The target was the catalytic domain of a dual specificity phosphatase from Planctomycetia.

Target sequence: MRRLPGCSLWLGHAGDARDVPALRAAGIEAVVELAIDEAPAALPRDLARGRFPLVDGAGNPPWLLRAAVDMVALSLRANVPTLVCCGAGMSRTPAVAGAAIAMVLGCSPDEALAIAVEGGPADVSPNLWRDLSVLLDGGTGDVPDSGLGP

Starting minibinder sequence: QIIIDPEMSGIEALALALAEVLERGSARIVPEDSPLVVEFEFDIDRVSPRIRRLVEDVAREARQ

Modelled complex:
């Protein structure tokens, strides 16, 4: 797994989610699992975990893509050291992380994806990235008004 | 378990799910028209303070 420059996100593969000593050495506090084709990792319950079962390609329901991106964006805004992982860590992982970066930083989707793939292995599905880019154009940046009442 | 409708935003679904984790230690988002399930599982009393605060803030937004 690798840490993205200037933020709290770590990108990795399914094996990284199973290496609890490495997660602890890196200071990981949360794990976001993205692979429908990987069994859920056996994580200790002091690590927060969320599993969003994405396919690597087209055909993910928009609500699932939105939920995955919104979860990573929440973690990024809160500066939680977070592993985002999928099967090989080369497509779903950088795509969702890139979409979350675009949402949080307000940069273009392509600029955000370049940040997410920099310095690591990447082979992002064009169809997956297209579906995520459509969500970003459609205003998927609904961030909760945490702690704000009327 | 949390059942979502097509018009519920991703943040609304997450807020309800995280409120359920606060109460029960796990939550599942189950859409009406899909077999896909989003799962959260962790012990709110053992996670980091940053995670606890994030979960509490997002769950408060759900406004029980």

Every structure and binding outcome described here was predicted by a model, and none was measured in an assay.

Trial 1 combined p.Phe40Ile, p.Val47Arg and p.Arg63Leu in the starting binder, the initial parent. Phe40, on its second strand, lay against target Gly50, Phe52 and Met71, loop residue Val47 touched target Asp46 and Ala48, and Arg63 had no steady partner. The modelled interface deteriorated sharply, and the parent was kept. The variant could not be placed reliably on the target, so its contacts offered no explanation. Losing an aromatic ring or crowding the loop could each have contributed.

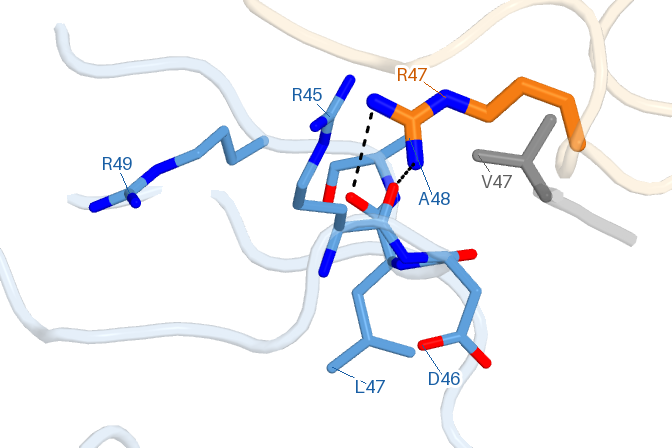
Binder p.Val47Arg is shown near target Asp46 and Ala48, with the old side chain gray, the new one orange and target residues blue. Each close-up shows one of several predicted models, with close polar atoms joined by dashes; the text follows the consensus of the predictions, so the two can differ.

Trial 2 made p.Arg50Ala in the binder's second helix. The arginine formed a salt bridge with target Glu29, hydrogen-bonded to the Asn79 backbone and touched Val80 and Pro81. Predicted affinity was essentially unchanged, and the parent stayed. Alanine only grazed target Glu29 and Val80, suggesting that the arginine's contacts were worth little, as often happens when water competes for charged groups.

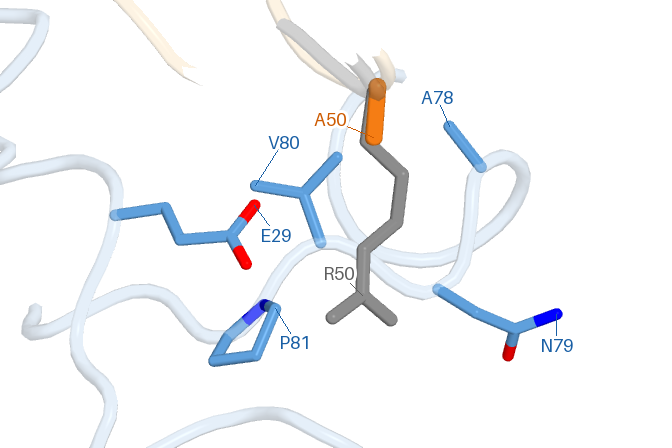
Binder p.Arg50Ala is shown with target Glu29, Asn79, Val80 and Pro81.

Trial 3 brought together p.Leu36Glu, p.Arg46Gln and p.Glu61Tyr. In the binder's loops, Leu36 rested on target Pro53 and Pro61 and Arg46 on target Asp46, while helical Glu61 made no lasting contact. The modelled interface held level, and the mutations were set aside. Binder Glu36 touched target Ile36 instead, Gln46 stayed against target Asp46, and binder Ile29 met target Trp63. The leucine's proline contacts appeared dispensable.

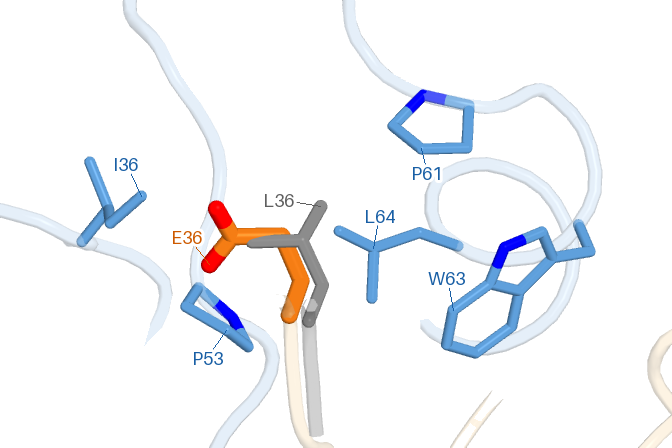
Binder p.Leu36Glu appears among target Ile36, Pro53 and Pro61.

In trial 4, p.Gly25Glu changed a binder loop residue whose backbone hydrogen-bonded to target Arg45. It was expected to leave affinity much the same and was not adopted. Glutamate kept that bond, which needs no particular side chain. Binder Phe42 lost its own bond to target Arg45, while binder Ile29 and Leu36 reached target Trp63 and Ile36, respectively.

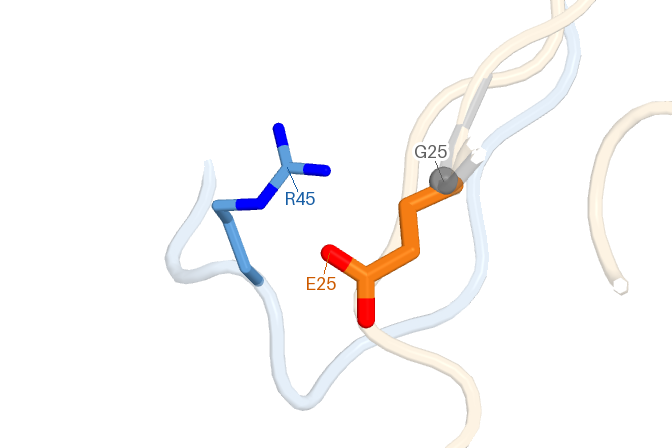
Binder p.Gly25Glu is drawn beside target Arg45.

Trial 5 tested p.Glu41Gln on the binder's second strand, where glutamate formed salt bridges with target Arg45 and Arg49 and paired with the Arg49 backbone. The modelled interface neither improved nor deteriorated, so the parent remained. Glutamine gave up the salt bridges but touched target Arg45 and preserved the backbone pairing, which probably mattered more here than charge.

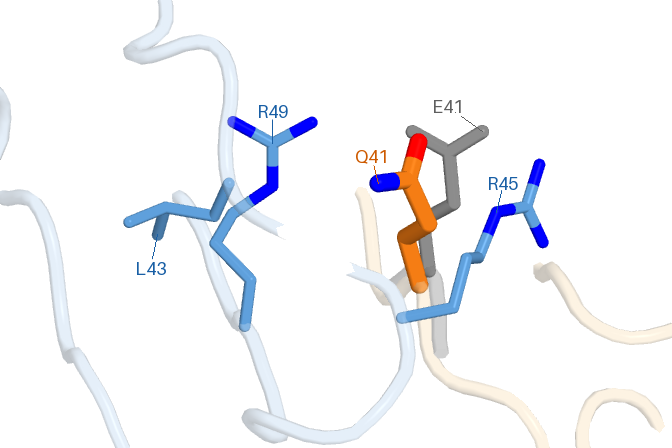
Binder p.Glu41Gln is shown with target Leu43, Arg45 and Arg49.

Trial 6 introduced p.Phe42Arg just after that strand. The phenylalanine sat against target Ala48, with its backbone bonded to target Arg45. This mutation was expected to reduce affinity greatly and was dropped. No dependable bound arrangement emerged, but a plausible reason is that a nonpolar contact with alanine cannot repay the cost of stripping water from a charge.

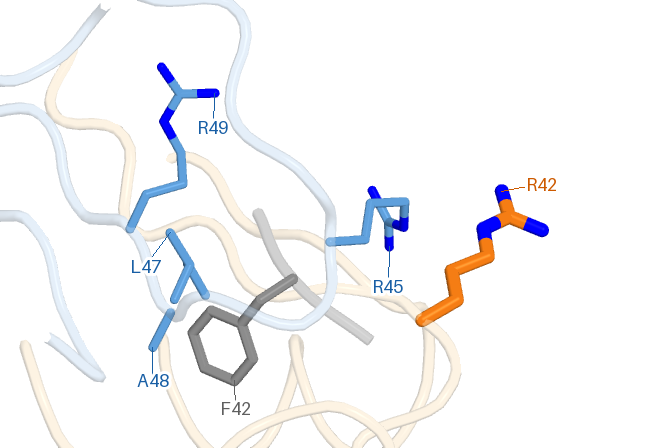
Binder p.Phe42Arg is laid onto the parent's pose near target Arg45 and Ala48.

Trial 7 combined p.Leu36Lys, p.Arg50Lys and p.Val58Ala. Binder Leu36 touched target Pro53 and Pro61, Arg50 bridged to target Glu29, and Val58, in the second helix, met target Leu74. Expected affinity hardly moved, and the parent was retained. Lys36 lay against target Ile36, Pro61 and Leu64 and hydrogen-bonded to Asn60. Lys50 kept the bond to target Asn79 without the salt bridge, and Ala58 lost steady contact. Either gains offset losses or these positions contributed little.

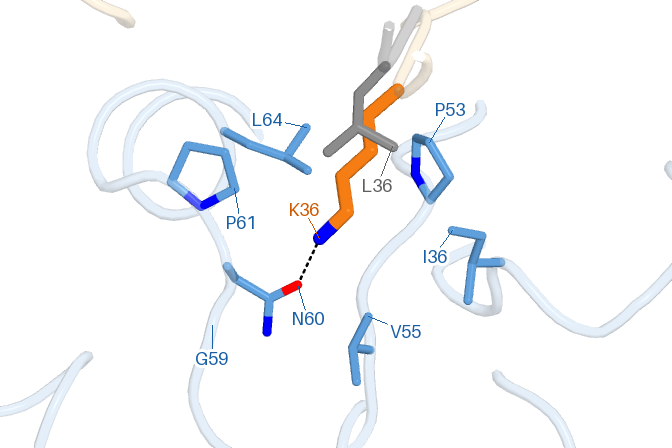
Binder p.Leu36Lys appears with target Ile36, Asn60, Pro61 and Leu64.

Trial 8 made p.Val47Asn, replacing the loop valine that touched target Asp46 and Ala48. The modelled interface was about as good as before, and valine stayed. Asparagine hydrogen-bonded to the target Asp46 backbone, while binder Leu14 and Phe40 lost contact with target Phe52 and Met71, respectively. A compact polar residue seemed tolerable, perhaps because its new bond made up for lost packing.

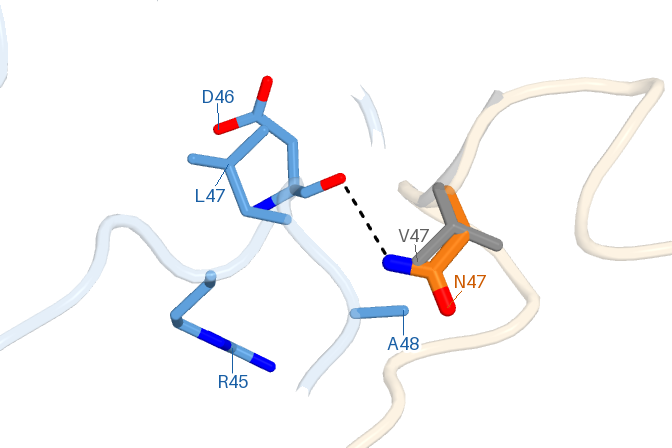
Binder p.Val47Asn is shown against target Arg45 through Ala48.

Trial 9 placed p.Val47His at the same site beside target Asp46 and Ala48. The modelled interface deteriorated severely, and the mutation was rejected. The model found no reliable placement for the binder. Since asparagine was tolerated, bulk or shape was a likelier problem than polarity, which would also fit the arginine in trial 1.

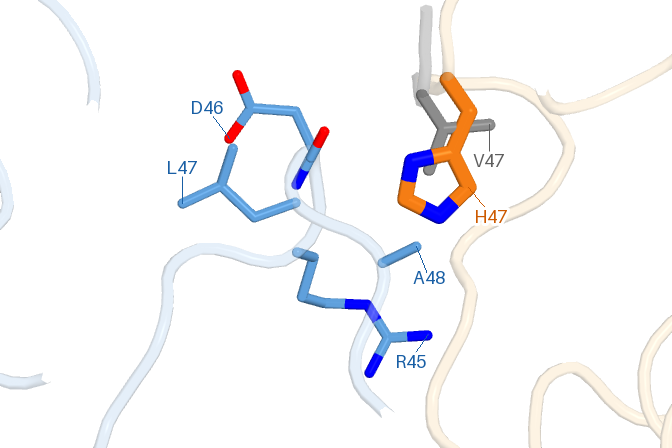
Binder p.Val47His is shown against target Arg45 through Ala48.

Trial 10 joined p.Ser9Asp, p.Asp43Met and p.Arg50Gly. In the binder's loops, Ser9 had no steady partner and Asp43 paired backbones with target Arg45, while helical Arg50 engaged target Glu29 and Asn79 through Pro81. Together they were expected to reduce affinity, so none was kept. Met43 preserved the pairing, Asp9 brushed target Arg66 and Gly50 scarcely reached target Val80. Binder Leu14 and Phe40 lost some hydrophobic packing. Glycine may have loosened the helix where alanine had not, but no mutation was isolated.

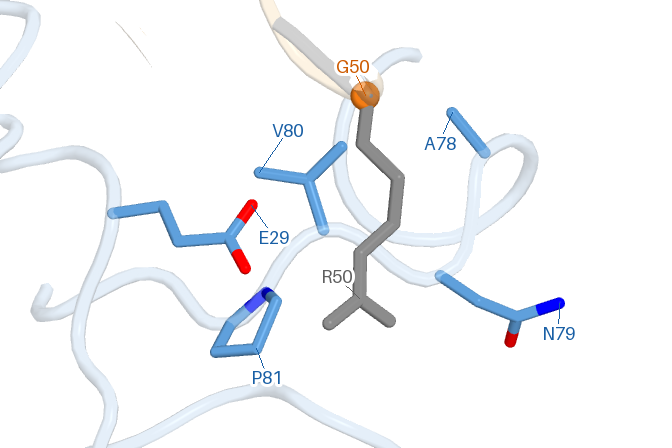
Binder p.Arg50Gly is drawn with target Glu29 and Ala78 through Pro81.

In trial 11, p.Arg50Asn alone replaced the arginine that bridged to target Glu29. Predicted affinity stayed close to that of the parent, which was kept. Asparagine hydrogen-bonded to target Glu29, and binder Leu54 lost contact with target Ala78. A positive charge again seemed unnecessary here.

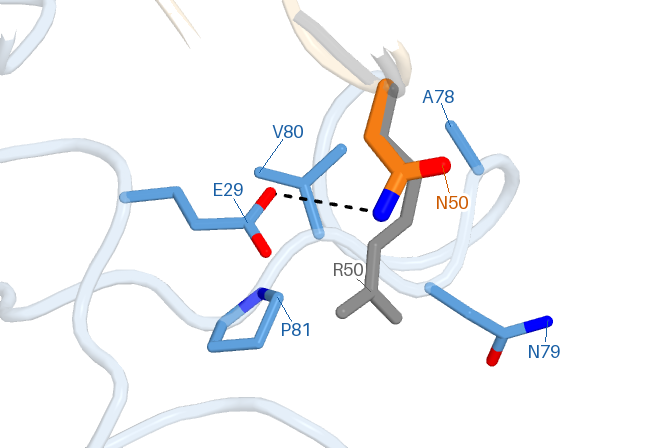
Binder p.Arg50Asn appears near target Glu29, Ala78 and Val80.

Trial 12 combined the loop mutations p.Leu36Ser, p.Arg46Asn and p.Arg63Glu. Binder Leu36 touched target Pro53 and Pro61, Arg46 touched target Asp46, and Arg63 lacked a stable contact. There was little change in the modelled interface, and the parent stood. Ser36 only skimmed target Pro53, Asn46 still met target Asp46, and Glu63 remained unengaged. These loop positions appeared permissive.

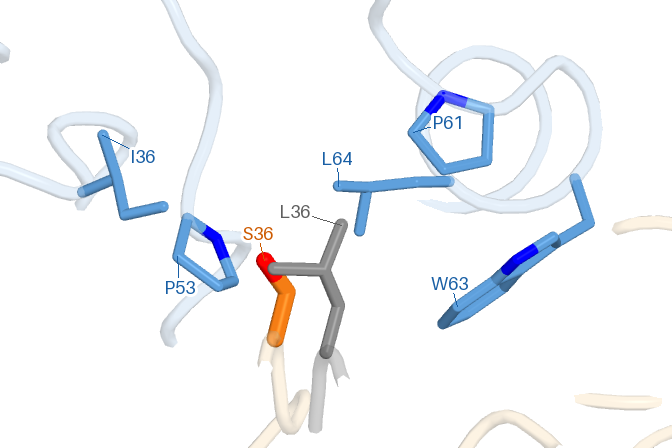
Binder p.Leu36Ser is shown with target Ile36, Pro53 and Pro61.

Trial 13 made p.Phe42Glu, p.Asp57Gln and p.Val58Ile. Binder Phe42 lay on target Ala48, and in the second helix Asp57 had no regular partner while Val58 met target Leu74. The set was expected to reduce affinity drastically and was discarded. No trustworthy complex was available to inspect. Charge at position 42 was the leading suspect, given trial 6, although the helix mutations could not be excluded.

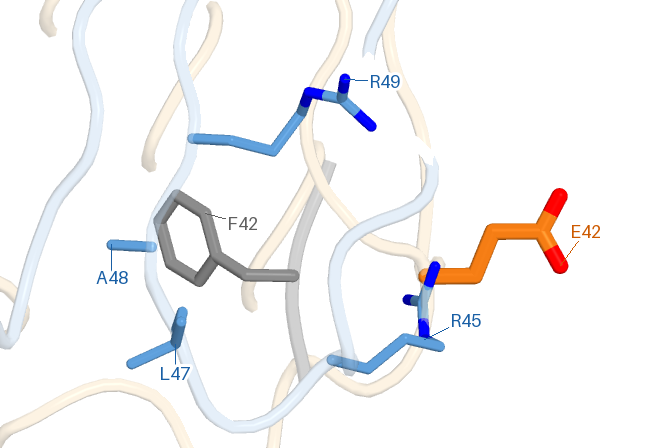
Binder p.Phe42Glu is laid onto the parent's pose near target Arg45 and Ala48.

Trial 14 tested p.Phe42Met, exchanging the ring that rested on target Ala48. The modelled interface improved, and this variant became the parent. Methionine kept the Ala48 contact, although its backbone bond to target Arg45 was absent in this model. No added contact explained the gain. A flexible nonpolar chain may have fitted better than a rigid ring while avoiding the cost of burying a charge.

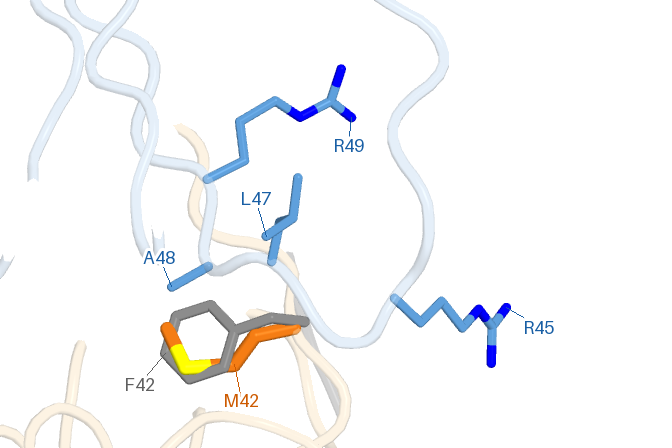
Binder p.Phe42Met is drawn with target Arg45, Leu47, Ala48 and Arg49.

Trial 15 added p.Ser48Lys, p.Arg50Trp and p.Ile51Tyr around the start of the binder's second helix. Ser48 hydrogen-bonded to target Glu29, Arg50 bridged to it, and Ile51 touched target Ala48 and Val80. The modelled interface deteriorated markedly, leaving the Met42 parent in place. Trp50 lay against target Glu29, Ala48 and Val80, but Lys48 and Tyr51 made no steady contact. Some packing on target Phe52, Met71 and Leu74 was also lost, so the combined bulk may have shifted the binder.

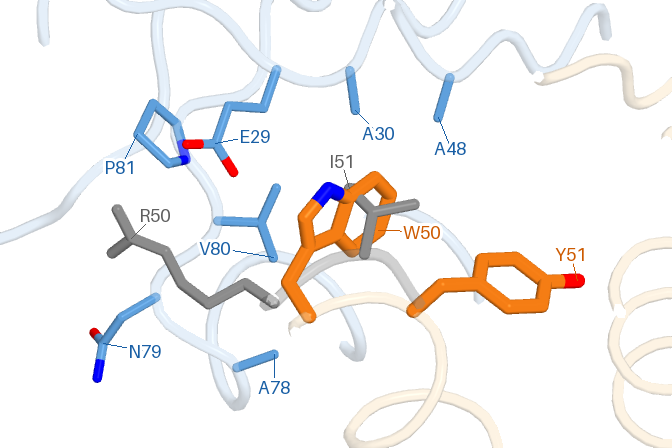
Binder p.Arg50Trp and p.Ile51Tyr appear with target Glu29, Ala48 and Val80.

Trial 16 introduced p.Ala13Ile in the binder's first helix, where alanine had no consistent target contact. The mutation was expected to enhance affinity and was carried forward alongside Met42. Isoleucine reached target Trp63, the backbones of binder Pro6 and Met8 gained hydrogen bonds to target Arg66, and binder Ile11 settled against target Asp70. The larger hydrophobic side chain probably filled space beside the tryptophan and may have steadied the preceding loop.

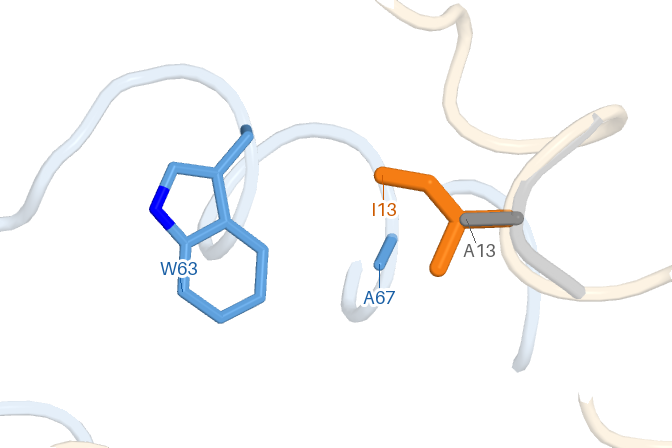
Binder p.Ala13Ile is shown beside target Trp63 and Ala67.

Trial 17 combined p.Leu18Phe, p.Ile29Leu and p.Ile51Val. Neither Leu18 in the binder's first helix nor Ile29 in its first strand steadily touched the target, whereas Ile51 met target Ala48 and Val80. The modelled interface improved, and all three entered the parent. Phe18 reached target Met71, Leu29 stayed unengaged, Val51 now touched target Glu29, and binder Ile13 gained contact with target Ala67. Aromatic rings often pack well against methionine, but the credit could not be assigned to one mutation.

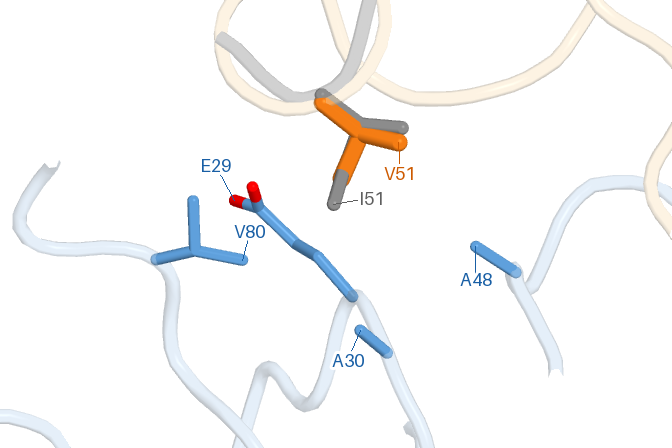
Binder p.Ile51Val is drawn with target Glu29, Ala30, Ala48 and Val80.

Trial 18 made p.Glu39Lys on the binder's second strand. In the parent, this glutamate both paired backbones and formed a salt bridge with target Arg51. The mutation was expected to reduce affinity, and glutamate was retained. Lysine kept the backbone bond but lost the salt bridge, and binder Pro6 slipped from target Trp63. Replacing an attraction with like charges was the likely cause.

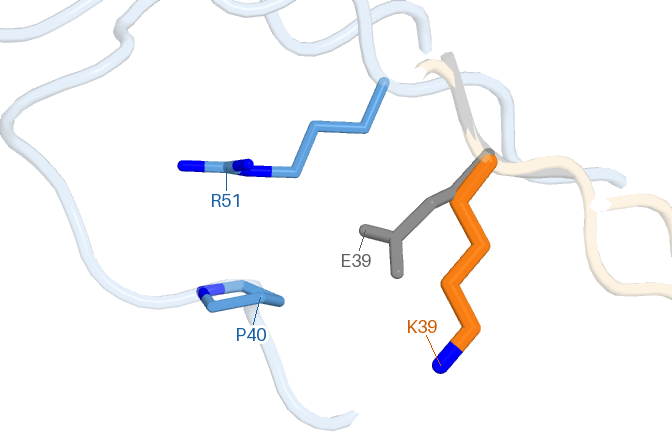
Binder p.Glu39Lys appears with target Pro40 and Arg51.

The best design carried p.Ala13Ile, p.Leu18Phe, p.Ile29Leu, p.Phe42Met and p.Ile51Val. Its interface was modelled with confidence and had improved greatly over the start.

Final sequence: QIIIDPEMSGIEILALAFAEVLERGSARLVPEDSPLVVEFEMDIDRVSPRVRRLVEDVAREARQ

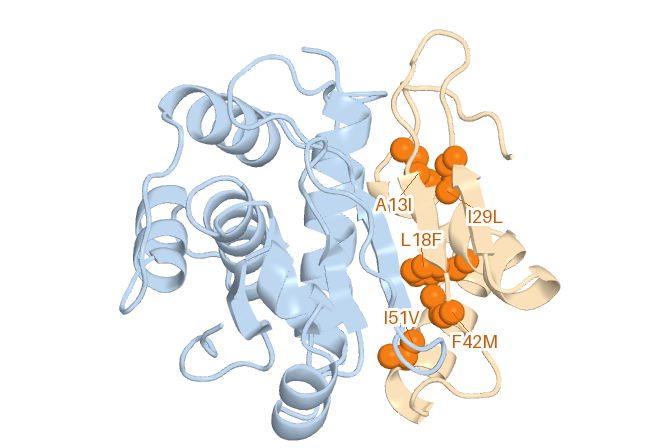
The final complex is shown with the target pale blue, the binder pale orange and side chains that differ from the start as orange spheres.

Overall, the predictions favored a binder that covered target Phe52, Trp63, Ala67, Met71 and Leu74 with hydrophobic side chains. Binder Ile11, Ile13, Leu14, Phe18, Val38 and Phe40 supplied much of that cover, with isoleucine at 13 giving a gain on its own. Alongside, the backbones of binder residues 39, 41 and 43 paired with target Arg51, Arg49 and Arg45. Glutamate was preferred to lysine at 39, whereas the charge at 41 was dispensable. Near target Ala48, the models favored flexible, nonpolar methionine at binder position 42 and a compact residue at 47.

Binder positions 36, 46 and 50 accepted varied side chains without a predicted benefit. The predictions argued against charge at 42, a bulky residue at 47 and a positive charge at 39. Less certainly, because these mutations came in groups, they also argued against removing the ring at 40, placing glycine at 50, or enlarging 48, 50 and 51 together.